A nanobody against a phage tail assembly protein

A glutamate just beyond a run of three leucines puts a negative charge beside a greasy stretch of helix in the target, a phage tail assembly protein from Acetobacteraceae. Mutants of a nanobody against this protein were compared one by one with the working design, the best found up to that point. All structures and binding effects described here, however believable, were computed rather than measured.

Target sequence: MTAPVVNGAATPATTPAASAAVARPDRPTLPAGAEYLADGSVKVTLQYPVEQKSIVNGTPQTEQVGSIVLNRLKGRGITEMLNAQGEGNRIRAMLEASAGMTGPKADALLGDMDGADFLLLSEVASTFLKRGAKTGQSS

Starting nanobody: QVQLVESGGGLVQAGGSLRLSCAASGILLILAISAWYRQDPGKQRALVARIKLAGTTEYDDSVKGRFTISRDNAKNTVHLQMNSLKPEDTAVYYCNALSVVTLKDYWGQGTQVTVSS

Predicted structure:
């Protein structure tokens, strides 16, 4: 009985592809303090948490915001960003759209944030705007 | 109006160093993804190094460990420190900035780097 059959995996469908989900070449590299979540959003941990005060049922509350989850921007978010007046307001609109937050509480959170953390959030959100710009001289 | 002006190129012996500088006006580089590209004759521009808003850097594999990109936010400049230069580093180097505010790329005129054997 000659059994020249190599019986490793008969035909694992695309075994290397199944274990290579993290190796997608078009998925942006994240800075320290940011990590991908399972749904493809990005959690950014703030080095300097922001204190927010609120009123819940007439009672003052204080909470710390230590992280922000950013999502890919949709067309509405891009439109809101481009319609905002002034460079600073456009960056704020980008961050609010990416984080899914609006209104005075969102404005205060971003306004009270440490500048280094603000720039970290801005870097992460801006990576969602790129398609293949590294190859082209776009117009 | 946005201008990017490169300087610091020139002729250098293999093994030497150069420091390229890119001075920006009309745009704040802290609100841009800044990069250096190179162009060989007849080819498309290729990324050499990139620095993002919070300072995250990326390098082409051929220059890792030899080149360093940096940004001086106070002077609104981006630099490329080029060490251990090789003849194959000879190219025109371009400063690039992608504004996250306007979503437009801006380019300098380029500076020649020539590395002789």
């Amino acid at each position: 009985m000659t059994a020249p059959v190599v019986n490793g995996a008969a035909t694992p469908a695309t075994t290397p592809a199944a274990s290579a989900a993290v190796a997608r070449p078009d998925r942006p590299t994240l800075p320290a303090g940011a990590e991908y979540l399972a749904d493809g959003s990005v959690k950014v941990t703030l080095q300097y948490p922001v204190e927010q005060k609120s009123i819940v049922n007439g009672t003052p509350q204080t909470e710390q915001v230590g992280s922000i989850v950013l999502n890919r921007l949709k067309g509405r978010g891009i439109t809101e960003m481009l319609n905002a007046q002034g460079e600073g307001n456009r960056i704020r609109a980008m961050l609010e759209a990416s984080a899914g937050m609006t209104g005075p509480k969102a404005d205060a959170l971003l306004g009270d944030m440490d500048g280094a953390d603000f720039l970290l959030l801005s870097e992460v959100a801006s990576t969602f705007l790129k398609r293949g710009a590294k190859t082209g001289q776009s117009s | 109006q946005v201008q990017l002006v490169e300087s610091g190129g020139g002729l250098v012996q293999a093994g030497g160093s150069l420091r390229l500088s890119c001075a920006a006006s009309g745009i704040l580089l802290i609100l841009a993804i800044s990069a250096w590209y190179r162009q060989d004759p007849g080819k498309q521009r290729a990324l050499v190094a990139r620095i993002k808003l919070a300072g995250t850097t990326e390098y082409d594999d051929s220059v890792k460990g030899r080149f360093t990109i940096s940004r001086d936010n106070a002077k609104n400049t981006v630099h490329l420190q080029m060490n251990s230069l090789k003849p194959e580093d000879t190219a025109v180097y371009y400063c690039n900035a992608l504004s996250v505010v306007t979503l437009k790329d801006y380019w300098g005129q380029g500076t020649q780097v020539t590395v002789s054997s």

Residues are numbered consecutively along each chain, not by an antibody scheme. The starting nanobody could not be placed on the target with confidence.

Once K52G/L53P was made in CDR2, the binder was predicted to grip the target more loosely than the starting design. Neither had a reliable placement, so contacts could not explain the difference. Glycine loosens a backbone and proline constrains it, and either may have disturbed the loop.

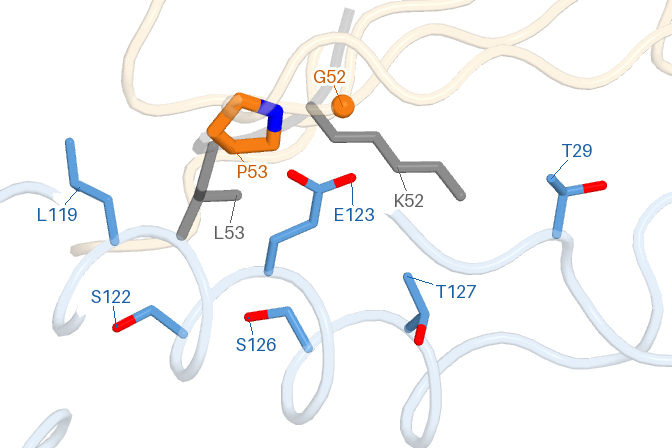
K52G/L53P near target L119, S122, E123 and S126, with old side chains in gray, new ones in orange and target residues in blue. Here and below, any dashes link polar atoms that lie close in one sampled model; only those that persist from model to model count as bonds in the text.

In the G55D/L98I mutant, the computed interaction was weakened. These replacements put an acid in place of a flexible CDR2 glycine and moved a side-chain branch closer to the CDR3 backbone. The binder's position remained uncertain, leaving the cause unknown.

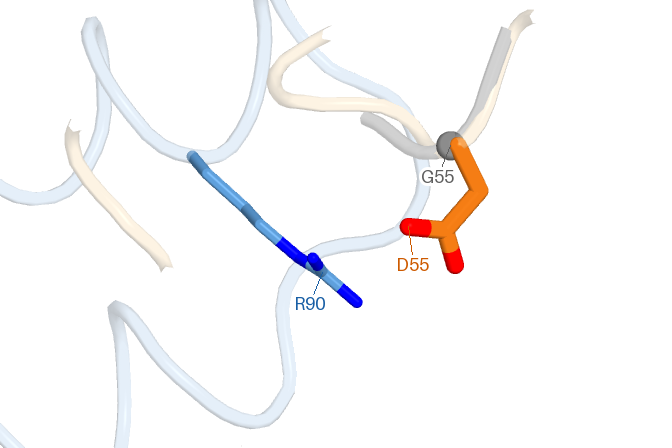
G55D near target R90, with the old binder laid onto the new pose.

L31F/V101G was predicted to be highly beneficial and became the working design. The previously unplaced binder now had a defined position: F31 in CDR1 lay against target E87, G88 and I91, while the backbone of G101 in CDR3 hydrogen-bonded to target R90. A flat ring suits the shallow surface beside a glycine, and removing the valine side chain may have let the backbone approach the arginine. Neither replacement could be credited alone.

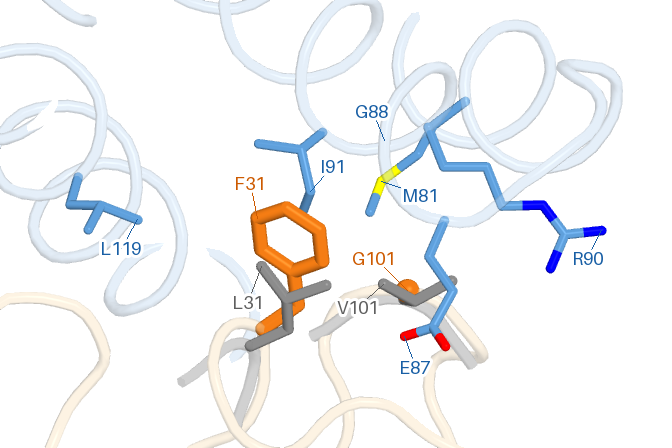
L31F/V101G near target E87, G88, R90 and I91.

According to the calculation, L53R probably lowered affinity a great deal. In CDR2, L53 had rested against target S122 and E123, with its backbone hydrogen-bonded to E123; with arginine, the binder had no dependable placement. Although a positive charge might seem a natural partner for the glutamate, this spot apparently suited a compact nonpolar side chain better.

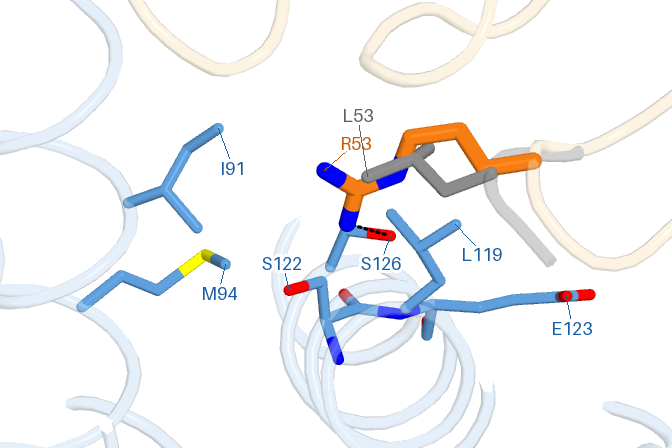
L53R near target L119, S122, E123 and S126.

With F31L/G101I, the predicted association seemed to deteriorate sharply. The mutant removed the ring lying on target E87, G88 and I91 and put a branched side chain where the backbone had met R90. It thus resembled the starting design at both positions, and was likewise impossible to place confidently.

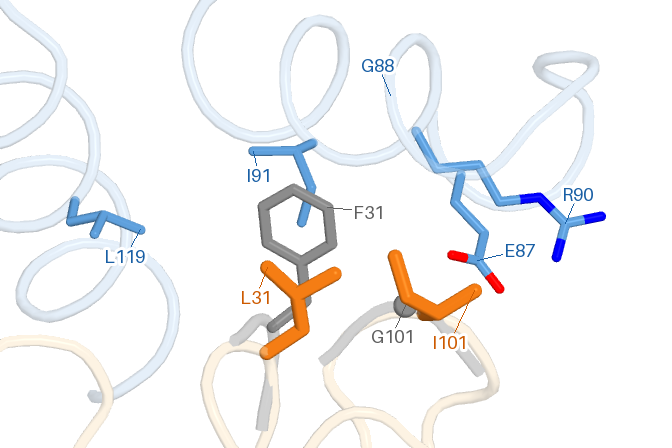
F31L/G101I near target E87, G88, R90 and I91.

The L28N/T56K mutant was expected to bind far worse. L28 in CDR1 had engaged target E87 through both packing and a backbone hydrogen bond, and T56 in CDR2 had hydrogen-bonded to E123. No clear arrangement survived. Asparagine offers less nonpolar surface, and lysine is much too long to copy a threonine's geometry, so either could have been responsible.

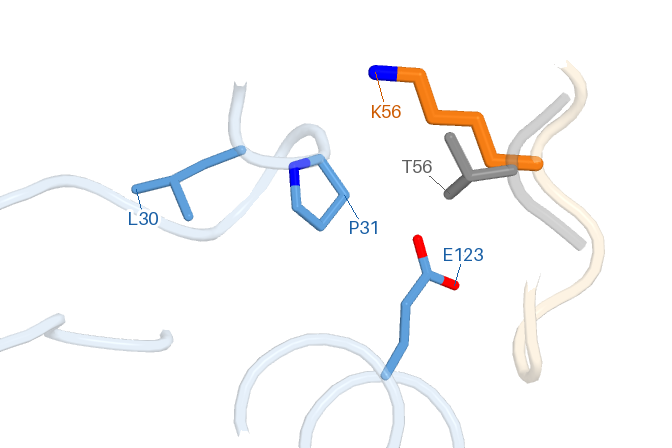
T56K near target L30, P31 and E123.

Once L53D was made, the modelled grip was far looser than that of the working design. The leucine's contacts with target S122 and E123 gave way to an uncertain placement. Repulsion between aspartate and E123 was plausible, but since arginine had also fared badly, loss of nonpolar packing was the simpler common explanation.

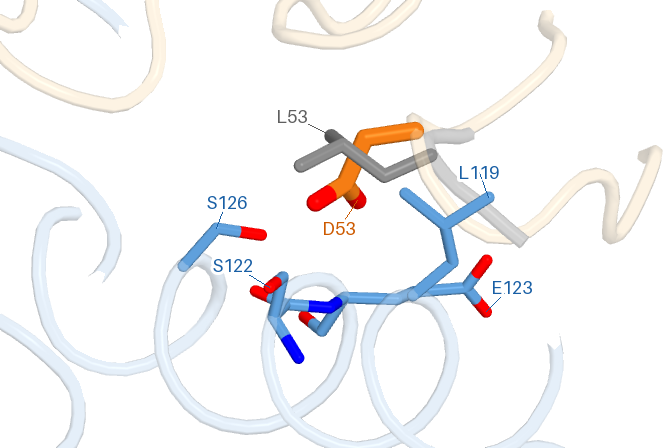
L53D near target L119, S122, E123 and S126, with the mutant laid onto the earlier design's pose.

In the L28F/R50Y mutant, the predicted interaction was greatly weakened. R50 in CDR2 had sat near target K130, a like charge, so a neutral tyrosine looked attractive. Yet the complex was no longer well defined. Any relief may have been outweighed by poor fit of the tyrosine, or of the phenylalanine where L28 had met target E87.

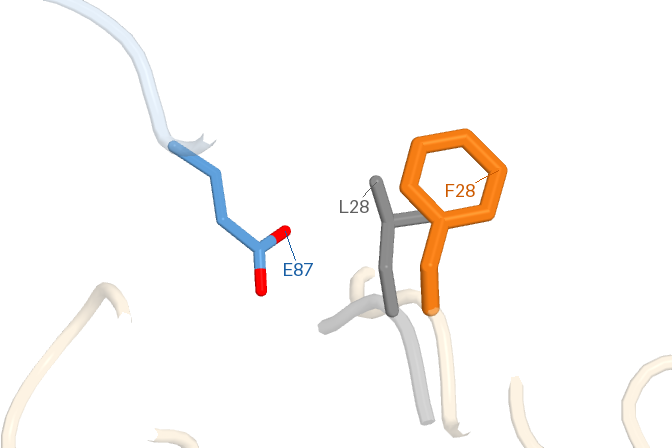
L28F near target E87.

A54L was computed to be strongly detrimental. This CDR2 alanine had nestled against target L119, L120 and E123, its backbone hydrogen-bonded to E123, whereas the mutant lacked a trustworthy placement. The neighboring leucines made a larger greasy group tempting, but there was probably little room for more than a methyl.

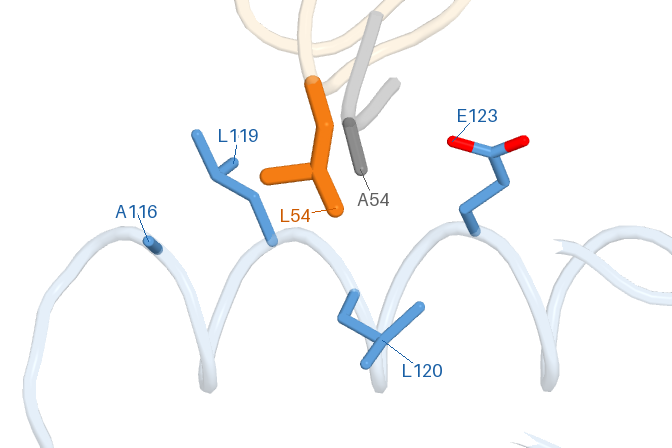
A54L near target A116, L119, L120 and E123.

In the model, F31Y/D105E probably boosted affinity, and it was carried forward. Y31 covered target E87, G88 and I91 just as phenylalanine had. In CDR3, D105 had hydrogen-bonded to target S139, while E105 found no lasting partner. These contacts did not account for the gain, which could have come from either replacement.

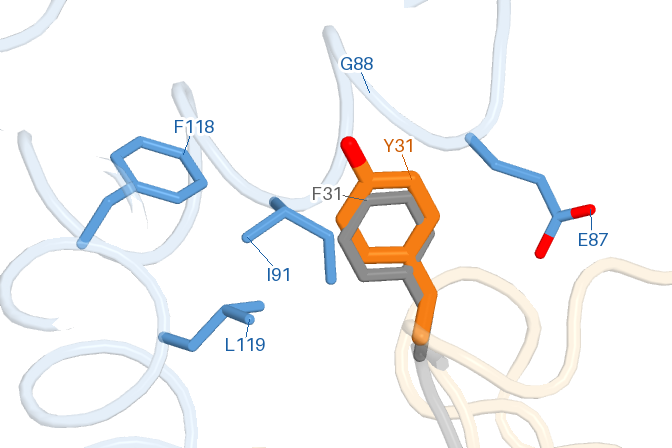
F31Y near target E87, G88 and I91.

With L53H/T56H, the computed association seemed to deteriorate severely. L53 had packed against target S122 and E123, and T56 had hydrogen-bonded to E123; with both histidines, the binder's position became unclear. Another polar side chain at 53 fitted the earlier pattern, though the lost threonine hydroxyl may have mattered too.

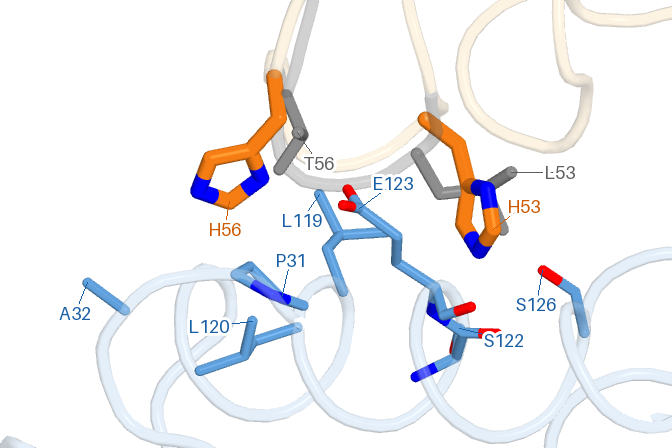
L53H/T56H near target P31, S122, E123 and S126.

The L98W mutant was predicted to bind better and became the working design. L98 in CDR3 had made no consistent contact, but tryptophan reached target L129 and K130. Its broad ring probably gained by covering the leucine and the hydrocarbon stem of the lysine. The hydrogen bond from the binder's G101 backbone to target R90, which had lapsed in the preceding design, also returned.

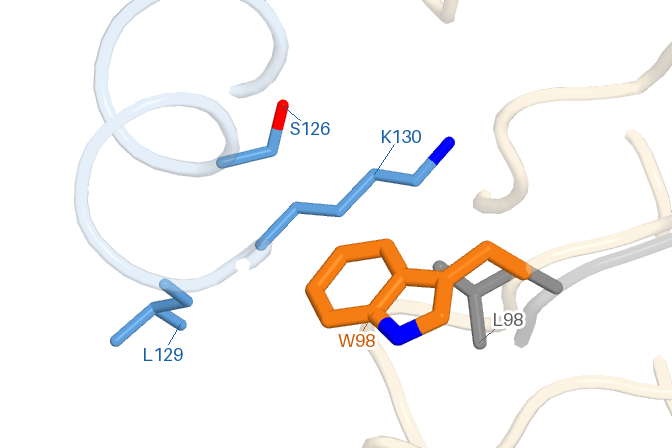
L98W near target S126, L129 and K130.

Once L53P was made by itself, the binder was expected to hold the target more loosely. Proline still touched target E123, but lost the packing on S122 and the backbone hydrogen bond, as might be expected of a residue with no amide hydrogen. Elsewhere, binder Y31 traded target G88 for L119, binder L103 reached I78, and G101 let go of R90. Being nonpolar may explain why proline kept a defined complex where the charged replacements had not.

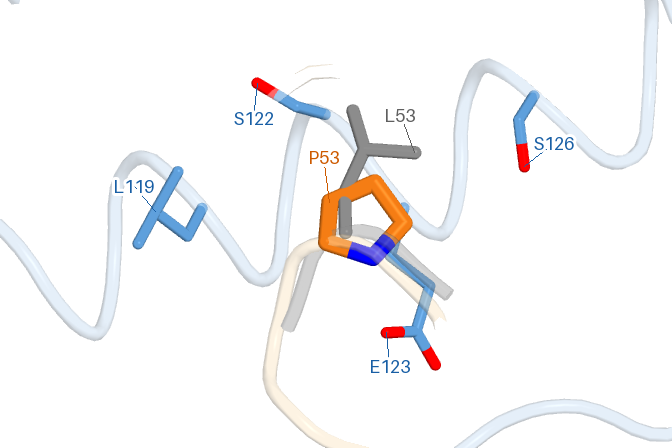
L53P near target L119, S122, E123 and S126.

In the Y31T/E105Y mutant, the modelled interaction was much weakened. T31 hydrogen-bonded to target E87 and still touched I91, but no longer packed on E87 or G88. Y105 met target S138, where glutamate had lacked a partner. The new contacts probably could not make up for the ring lost at 31, although the two replacements were not separated.

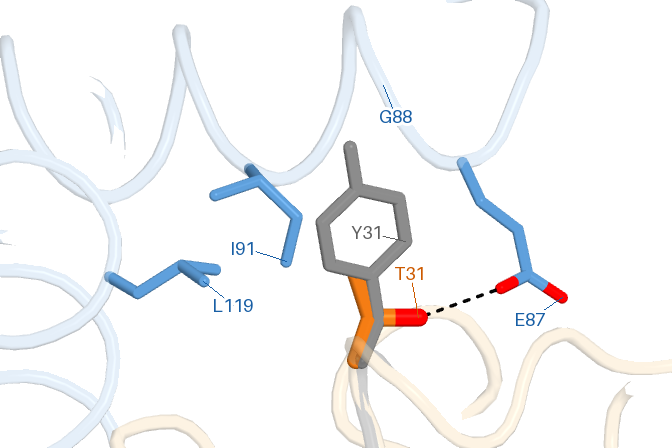
Y31T near target E87, G88 and I91.

I27P/L28Q in CDR1 was predicted to be detrimental. I27 had only grazed target E87, while L28 had packed and hydrogen-bonded there; neither new residue kept a steady hold. Binder I30 also left target L119, and Y31 left G88, suggesting that the disturbance spread along the loop.

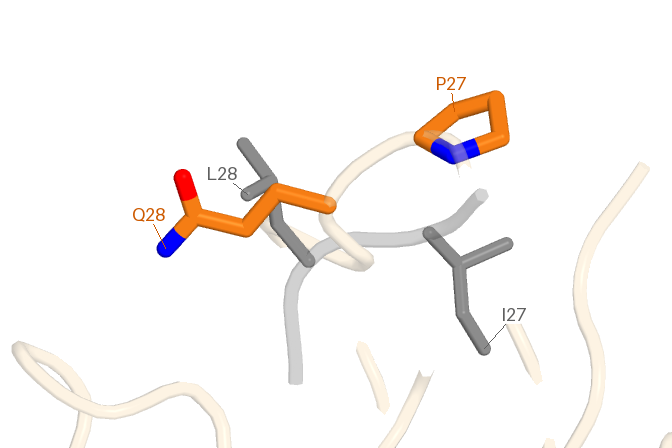
I27P/L28Q, with the old binder laid onto the new pose and no target residue close enough to be drawn.

By the calculation, S99G/E105K in CDR3 probably left affinity about unchanged, and the working design was retained. S99 had merely brushed target E87, and neither G99, E105 nor K105 made a persistent contact. Binder R50 was no longer close to target K130, without evident benefit. Tolerance of a charge reversal at 105 was consistent with a position outside the main interface.

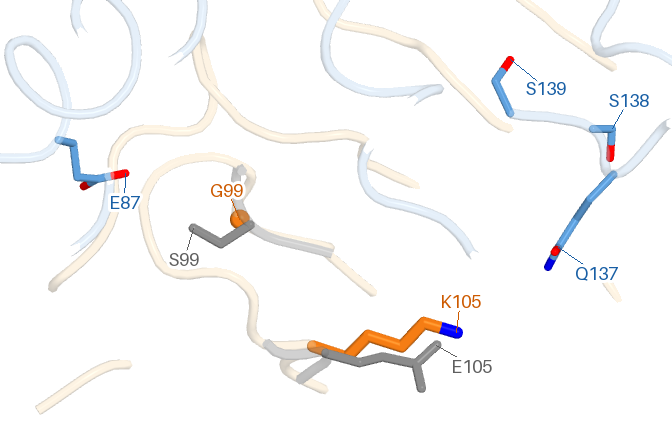
S99G/E105K near target E87, Q137, S138 and S139.

The best design overall carried L31Y/L98W/V101G/D105E. It had a confidently modelled interface and was predicted to bind far better than the starting nanobody.

Final nanobody: QVQLVESGGGLVQAGGSLRLSCAASGILLIYAISAWYRQDPGKQRALVARIKLAGTTEYDDSVKGRFTISRDNAKNTVHLQMNSLKPEDTAVYYCNAWSVGTLKEYWGQGTQVTVSS

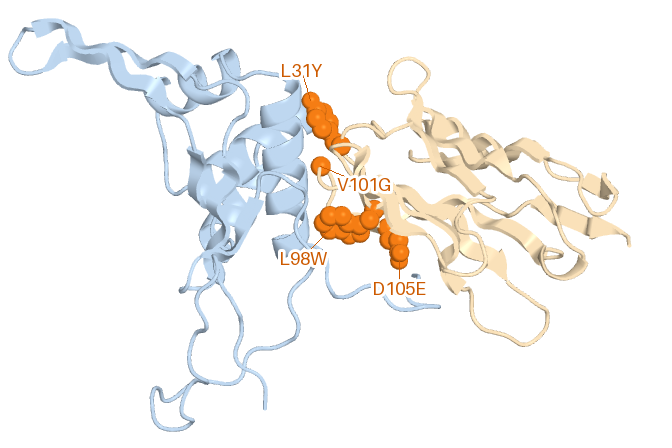
The whole final complex, with the target in pale blue, the binder in pale orange and side chains that differ from the start as orange spheres.

The predictions favored a binder that surrounded target E123 with CDR2, using packing from K52, backbone hydrogen bonds from L53 and A54, and a hydrogen bond from T56. Position 53 did best as leucine, and 54 as a small alanine against target L119 and L120. In CDR1, they favored an aromatic ring at 31 over target E87, G88 and I91, supported by L28 on E87 and I30 on L119. In CDR3, they favored tryptophan at 98 against target L129 and K130, and glycine at 101 beside R90. The preferences at 28, 31, 56 and 101 rested on paired replacements and were less certain.

Other modelled contacts went untested: binder V100 on target I91 and M94, binder L103 on M81 and L82, and a backbone hydrogen bond between framework R45 and target G136. The predictions argued against charge or proline at 53, bulk at 54, and probably a branched side chain at 101 or loss of the ring at 31. Overall, they favored close nonpolar fit and backbone hydrogen bonds over charges added to complement the target's own.